The target is a gamma-glutamylcyclotransferase AIG2-like domain-containing protein from Pseudomonadota, or possibly one domain of it.

Target sequence: MKQAQYLFVYGTLRRNRQNQSQHPFLDACDYLSDGFMRGELYEIDAYPGAVASGTELVIGELYLMQDPERTLSALDIYEECAAHFPQPHEYIRRELPVSLPDGQTVSAWTYLYNRPLDGLARIHSGDYLNYLQDKP

The binder is a 70-residue minibinder with this starting sequence: SEEDEAYRRFIDILALLLVIGRKLGLTVEEFKEIAARVFEREGLDYLIEEHPEIYNFLVEHHLDPEARHK

Co-folded model of the target and the binder:
């Protein structure tokens, strides 16, 4: 029996707010729920990065991956953390607990920022889409 | 499976070529010409046809200056 594998996305891979369409990299994934991880969210450039430290929350979306190898292999290249990309990789992929609105917790794959945080703007709300909405 | 291993090899070679292409400043079109020759010699060119949207998006994301920060 295959075990289900989950993906948590908190940034540019989140659904389009107006029509709820999924990002093309998630074409083999089923949206399950919004959720959050414990951590801190930062603005890197035109995209966010989360770290799994601190006492804040990072808001995102939980997906069931129907074809984890397809999805994670493409995302590893996209996030520049596949083997041939220069180290230190900007992101690393880790499994971590994600909390759902009903109190359940599931283990999900997440791309965490892996470079120095010096000078980066902190997104204290933890919600990148709301952050983009509020920018001037 | 053999299909899974072929996909992993395709992904591994693609990642290496993207790194090299970015360092050399290849355009998307120059890269695709090179990649077609490399993958044909490796017997993996059918995977470009099987996964065209993923392949194209990754190539453009990494080599098109306007797409790199999205």
């Amino acid at each position: 029996m295959k075990q289900a594998q989950y993906l948590f996305v908190y940034g540019t891979l989140r659904r389009n707010r107006q029509n709820q369409s999924q990002h093309p990299f998630l074409d083999a994934c089923d949206y399950l729920s919004d959720g959050f991880m414990r951590g801190e969210l930062y603005e890197i450039d035109a995209y966010p990065g989360a770290v799994a430290s601190g006492t804040e929350l990072v808001i995102g979306e939980l997906y069931l991956m129907q074809d984890p190898e397809r999805t994670l292999s493409a995302l590893d290249i996209y996030e520049e953390c596949a083997a041939h990309f220069p180290q230190p990789h900007e992101y690393i992929r880790r499994e971590l607990p994600v909390s759902l609105p009903d109190g359940q917790t599931v283990s999900a794959w997440t791309y965490l920022y892996n470079r120095p945080l010096d000078g980066l703007a902190r997104i204290h709300s933890g919600d990148y889409l709301n952050y983009l909405q509020d920018k001037p | 499976s053999e299909e899974d291993e072929a996909y992993r090899r395709f992904i591994d070679i693609l990642a290496l070529l993207l790194v090299i292409g970015r360092k050399l400043g290849l355009t998307v079109e120059e890269f695709k010409e090179i990649a077609a020759r490399v993958f044909e010699r490796e017997g993996l060119d059918y995977l470009i046809e099987e996964h065209p949207e993923i392949y194209n998006f990754l190539v453009e994301h990494h080599l098109d200056p306007e797409a790199r920060h999205k």

The site is a helical stretch of the target bearing Glu69, Arg70, Ser73, Ala74, Ile77 and Tyr78, flanked by loops that supply Pro24, Phe25, Glu80, His84 and Phe85. The binder meets it with its first and fourth helices. All structures and binding effects described here are computed, not measured. Each trial modifies the best design so far, called the reference, and is compared with it.

Trial 1 puts glycine in place of the binder's Ala15, and the design ranks far worse. In the reference, this first-helix alanine rests against the target's Ile77; the variant cannot be placed reliably on the target. Glycine removes the methyl group and makes a helix more flexible, and either effect could be responsible.

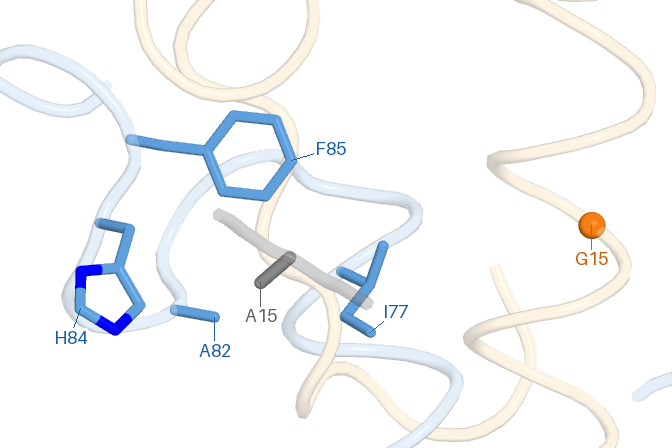
Glycine in place of Ala15, laid onto the earlier pose, with the old side chain gray, the new residue orange and target Ile77, His84 and Phe85 blue. Each close-up shows one of several predicted models, with close polar atoms joined by dashes; the description keeps to bonds found in a majority of the models.

With alanine in place of Phe57, trial 2 comes out far ahead in the prediction. The phenylalanine, on the fourth helix, lies against target His23, Phe25 and Tyr78, whereas alanine reaches only Phe25. Meanwhile the binder's His61 gains a hydrogen bond to the backbone of target Tyr78. Removing the bulky ring may let the helix settle better, even though this position touches less. The variant becomes the reference.

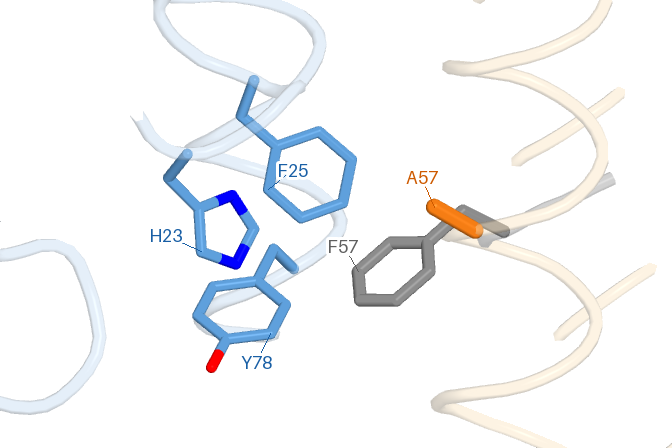
Alanine in place of Phe57, beside target His23, Phe25 and Tyr78.

Histidine in place of Arg8, in trial 3, is expected to reduce affinity. This first-helix arginine forms a salt bridge with target Glu69. Histidine still touches the glutamate and hydrogen-bonds to it, but is shorter and mostly uncharged, so the missing charge pairing is the likely cost. Arg8 stays.

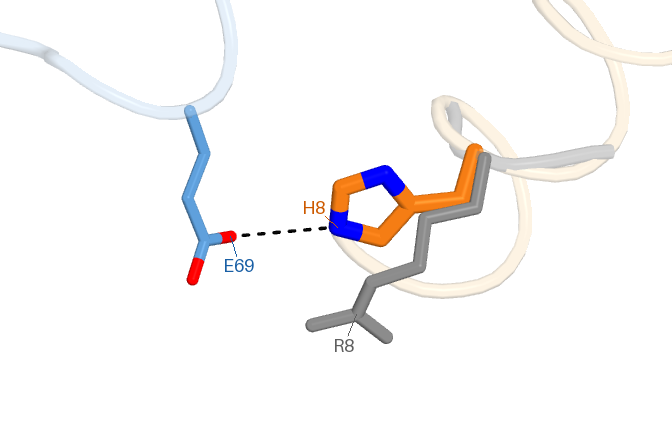
Histidine in place of Arg8, with target Glu69.

Trial 4 combines valine in place of Ile11, histidine in place of Asp12 and valine in place of Ile54, and the modelled interface deteriorates sharply. The contacts do not explain why. Val11 still meets target Ser73 and Ile77, His12 keeps the packing and hydrogen bond with target His84, and Val54 rests on target Phe25, which the isoleucine only grazes. No one substitution can be blamed, and none is kept.

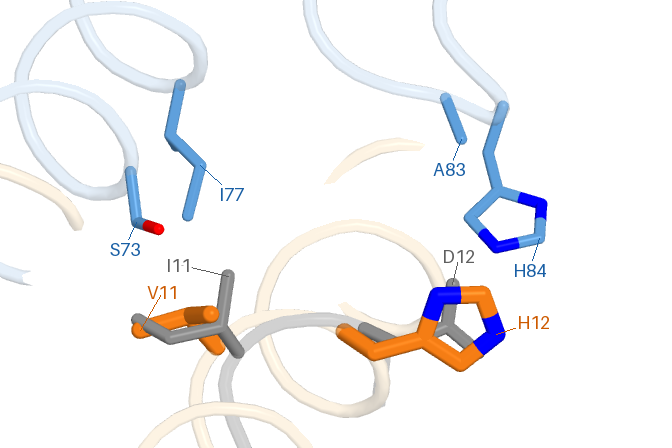
Valine in place of Ile11 and histidine in place of Asp12, with target Ser73, Ile77 and His84.

In trial 5, histidine in place of Tyr46 is predicted to be helpful. This position lies on the binder's third helix, where neither residue makes lasting contact with the target. Elsewhere, the binder's Asp4 no longer sits near the similarly charged target Glu69. That could ease repulsion, though the link to the substitution is unclear. His46 is carried forward.

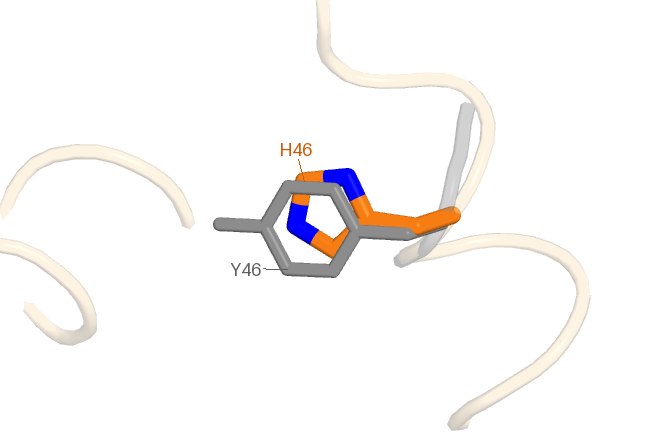
Histidine in place of Tyr46, with no target residue near enough to draw.

Trial 6 brings leucine in place of Ile11, serine in place of Pro52 and arginine in place of Lys70, and the design ranks better. Leu11 keeps target Ser73 and Ile77 and adds Ala74. Position 52 has no steady target contact before or after, although replacing proline could affect the fourth helix. At the binder's tail, the lysine only brushes target Tyr47 and Glu90, while the arginine makes a backbone hydrogen bond with target Thr12.

There are apparent costs too: binder Asp4 comes near the negative target Asp67, and binder His51 loses a hydrogen bond to the target's Arg70. The gain belongs to the three substitutions together, and all enter the reference.

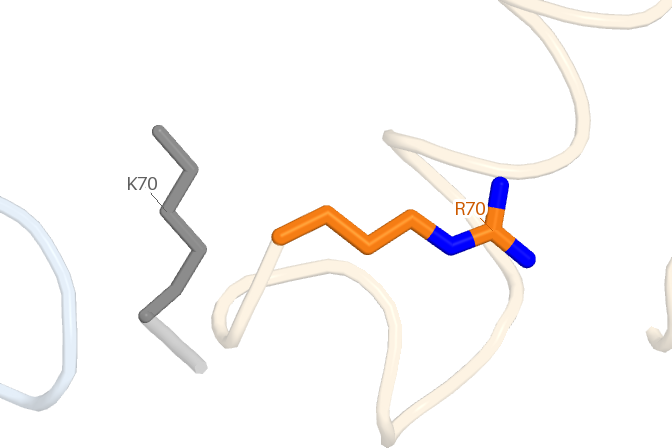
Arginine in place of Lys70, with the old binder laid onto the new pose and no target residue near enough to draw.

Alanine in place of Leu16 leaves trial 7 far behind in the prediction. The first-helix leucine lies against target His84, and without it no dependable binding arrangement emerges. Alanine suits helices well, so the loss more likely reflects missing nonpolar bulk, either against that ring or within the binder. Leu16 is retained.

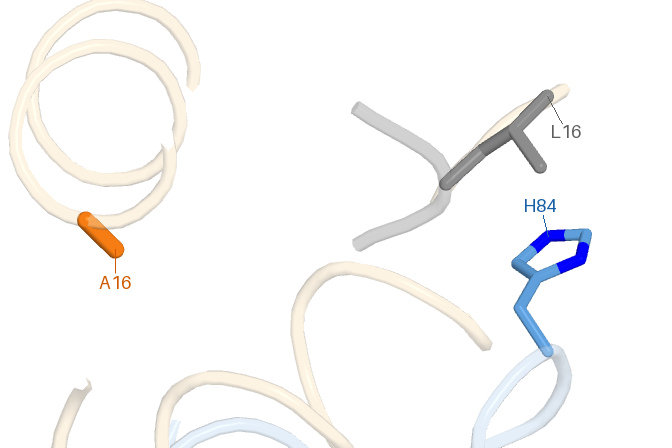
Alanine in place of Leu16, laid onto the earlier pose beside target His84.

Trial 8 places isoleucine in place of Ala15 and is expected to reduce affinity greatly. Isoleucine keeps target Ile77 and also reaches Phe85. However, binder Leu11 leaves target Ser73, and binder Asp4 loses both a salt bridge with target Arg70 and its proximity to target Asp67. The branched side chain seems too large here and may push the first helix out of position. The reference is unchanged.

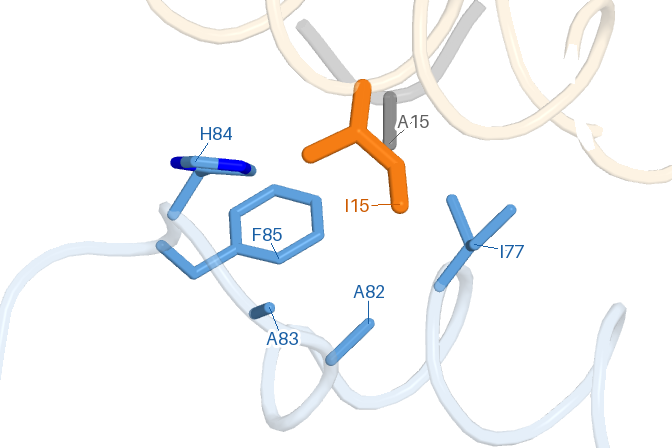
Isoleucine in place of Ala15, among target Ile77, His84 and Phe85.

Alanine in place of Glu53, in trial 9, is predicted to be harmless, ranking about the same. The fourth-helix glutamate sits near another negative side chain, target Asp27; alanine removes that pairing and just grazes target Pro24. Any repulsion there appears to cost little, and the reference keeps Glu53.

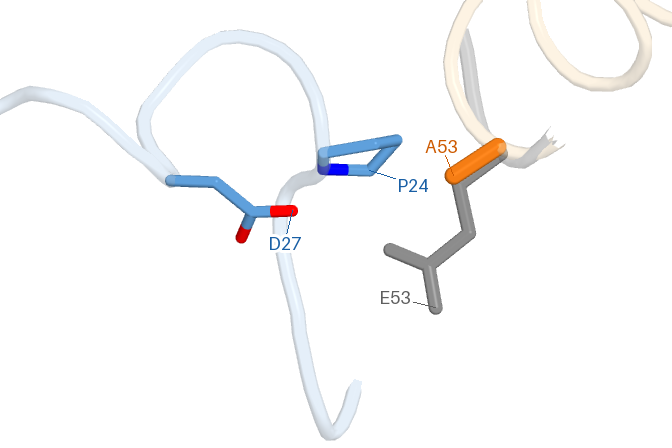
Alanine in place of Glu53, near target Pro24 and Asp27.

Trial 10, with serine in place of Ala15, comes out about level with the reference. Serine preserves the contact with target Ile77, although binder Asp12 no longer packs against target His84. Taken with glycine and isoleucine, this suggests that position 15 needs a side chain, but a small one, and can tolerate a hydroxyl. Alanine remains.

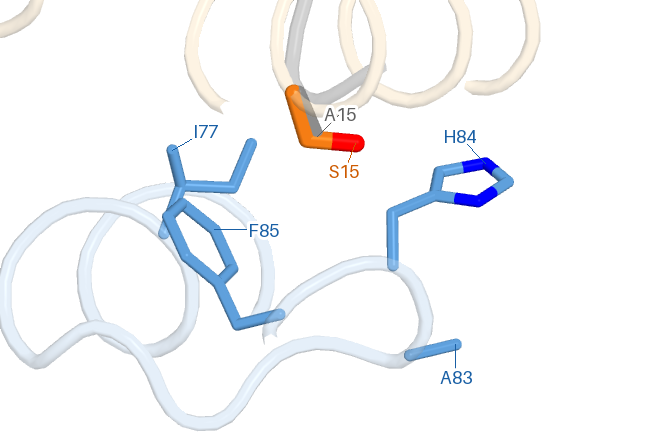
Serine in place of Ala15, among target Ile77, His84 and Phe85.

In trial 11, aspartate in place of Glu3, alanine in place of Arg22 and phenylalanine in place of Leu58 together rank far worse. Position 3 loses its backbone hydrogen bond with target Arg70, and position 22 its salt bridge with target Glu80. Phe58 retains the leucine's contacts with target Phe25, Ile77 and Tyr78 and adds Ala74. Among other shifts, binder His62 gains a hydrogen bond to target Glu80, while binder Asp4 loses its salt bridge. Lost charge pairs or crowding by the ring could each contribute, and all three substitutions are dropped.

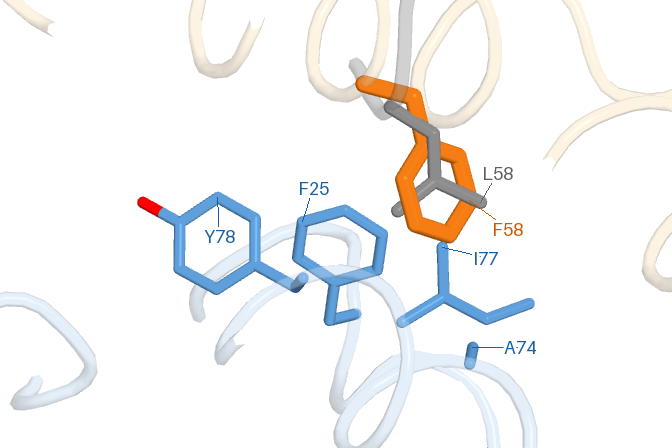
Phenylalanine in place of Leu58, with target Phe25, Ala74, Ile77 and Tyr78.

Aspartate in place of His61 is predicted to be harmful in trial 12. This fourth-helix histidine rests on target Tyr78 and hydrogen-bonds to its backbone. Aspartate keeps the packing but loses the bond and brings negative charge near target Glu80. Those changes probably outweigh a new hydrogen bond from binder His62 to that glutamate. His61 stays.

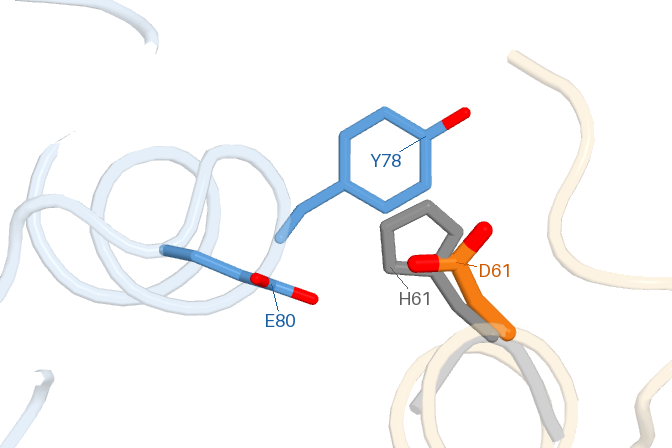
Aspartate in place of His61, beside target Tyr78 and Glu80.

Trial 13 puts arginine in place of Glu53, and the ranking hardly moves. The like-charge pairing with target Asp27 becomes a salt bridge, and the arginine also lies against target Pro24 and hydrogen-bonds to the backbone of target Gln22. The binder's Arg70 picks up target Glu79 as well. Added contacts need not improve a design, perhaps because fixing a flexible, well-hydrated side chain has its own cost. The substitution is not adopted.

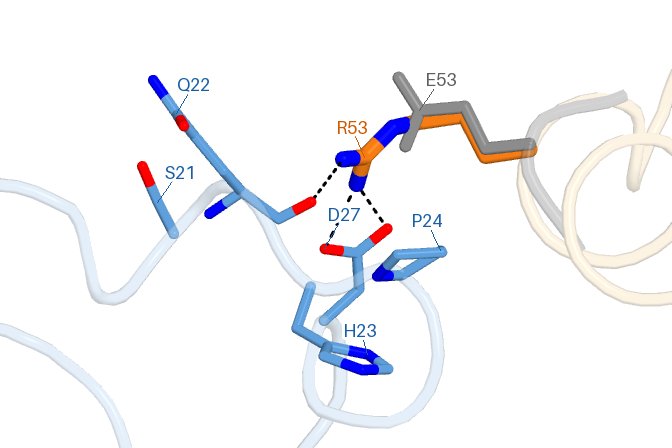
Arginine in place of Glu53, near target Gln22, Pro24 and Asp27.

With asparagine in place of Asp4, lysine in place of Arg22 and phenylalanine in place of His69, the modelled interface deteriorates in trial 14. Asn4 avoids the like charge of target Asp67 but trades the salt bridge with target Arg70 for a hydrogen bond. Lys22 preserves the bridge to target Glu80. In the tail, Phe69 meets target Ala46, where histidine has no steady partner. The lost charge pair is a plausible cause but is not tested alone. The reference stands.

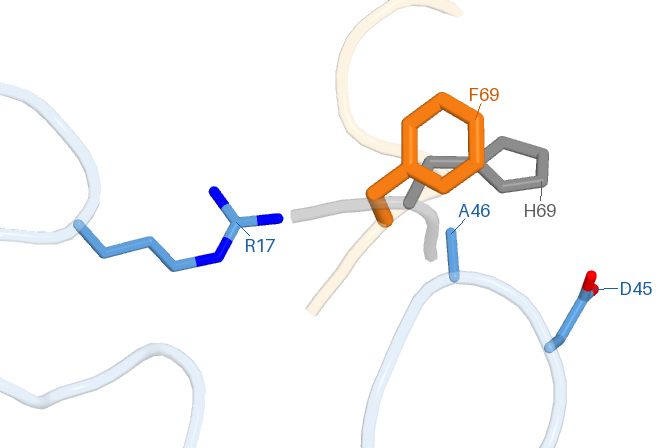
Phenylalanine in place of His69, near target Arg17, Asp45 and Ala46.

Trial 15 joins phenylalanine in place of Glu53, alanine in place of His69 and tyrosine in place of the binder's Arg70, and falls far behind in the prediction. Phe53 sheds the charge near target Asp27 and rests on target Pro24, which binder Ile54 loses. Ala69 brushes target Tyr78. Tyr70 keeps the backbone bond with target Thr12, adding packing against target Tyr47 and a hydrogen bond to target Glu80, to which binder His62 also bonds. These contacts do not account for so large a fall, and the variant is set aside.

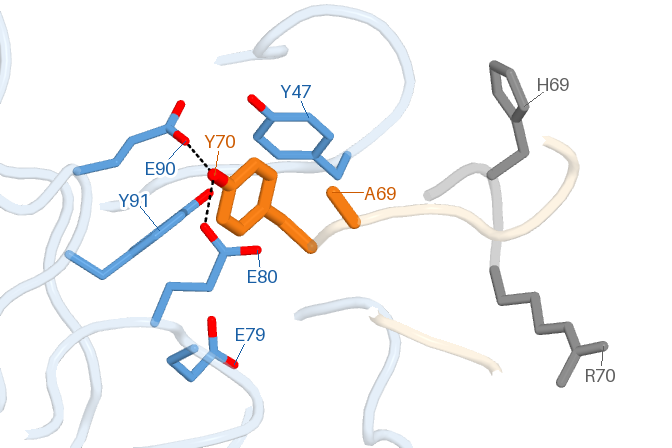
Tyrosine in place of binder Arg70 and alanine in place of His69, with the old binder laid onto the new pose near target Tyr47, Glu80 and Glu90.

Glutamine in place of His69, in trial 16, ranks about the same. Where histidine has no lasting contact, glutamine skims target Ala46, and binder Arg70 loses its backbone bond with target Thr12. That bond therefore seems dispensable. The reference keeps His69.

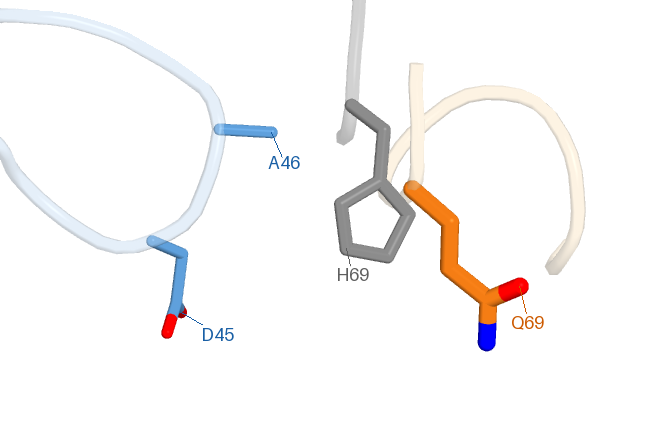
Glutamine in place of His69, near target Asp45 and Ala46.

The best design overall is the one from trial 6, which ranks far better than the start and has a confidently predicted interface. It carries leucine in place of Ile11, histidine in place of Tyr46, serine in place of Pro52, alanine in place of Phe57 and arginine in place of Lys70.

Final sequence: SEEDEAYRRFLDILALLLVIGRKLGLTVEEFKEIAARVFEREGLDHLIEEHSEIYNALVEHHLDPEARHR

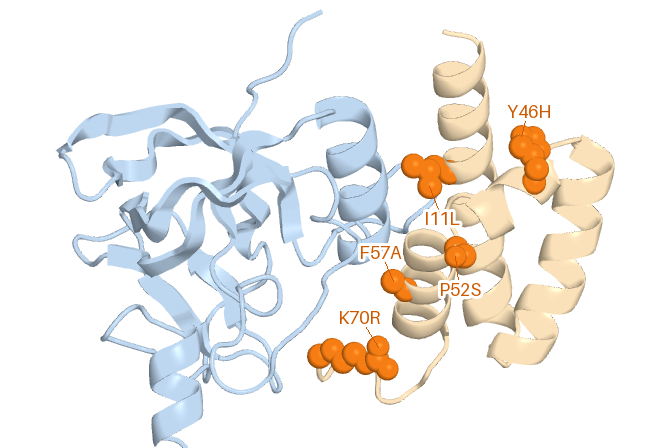
The whole final complex, with the target pale blue, the binder pale orange and side chains that differ from the start as orange spheres.

Against this target, the predictions favor two helices fitted closely around its Phe25, Ile77, Tyr78, His84 and Phe85. On the binder's first helix, Leu11, Leu16 and Val19 supply nonpolar bulk, Asp12 hydrogen-bonds to target His84, and position 15 does best with alanine or serine. On the fourth, Ile54, Leu58 and His62 provide packing, His61 bonds to the target's backbone, and a small alanine is much preferred to phenylalanine at 57.

Around this core, the favored design pairs binder Asp4, Arg8 and Arg22 with target Arg70, Glu69 and Glu80 respectively, though only Arg8 is tested alone. Histidine is preferred to tyrosine at binder position 46, apparently indirectly, while positions 53 and 69 tolerate the single substitutions tried. The predictions argue against glycine or a bulky branched residue at 15, trimming Leu16, giving up the positive charge at 8, and placing an acid at 61 beside the target's Glu80.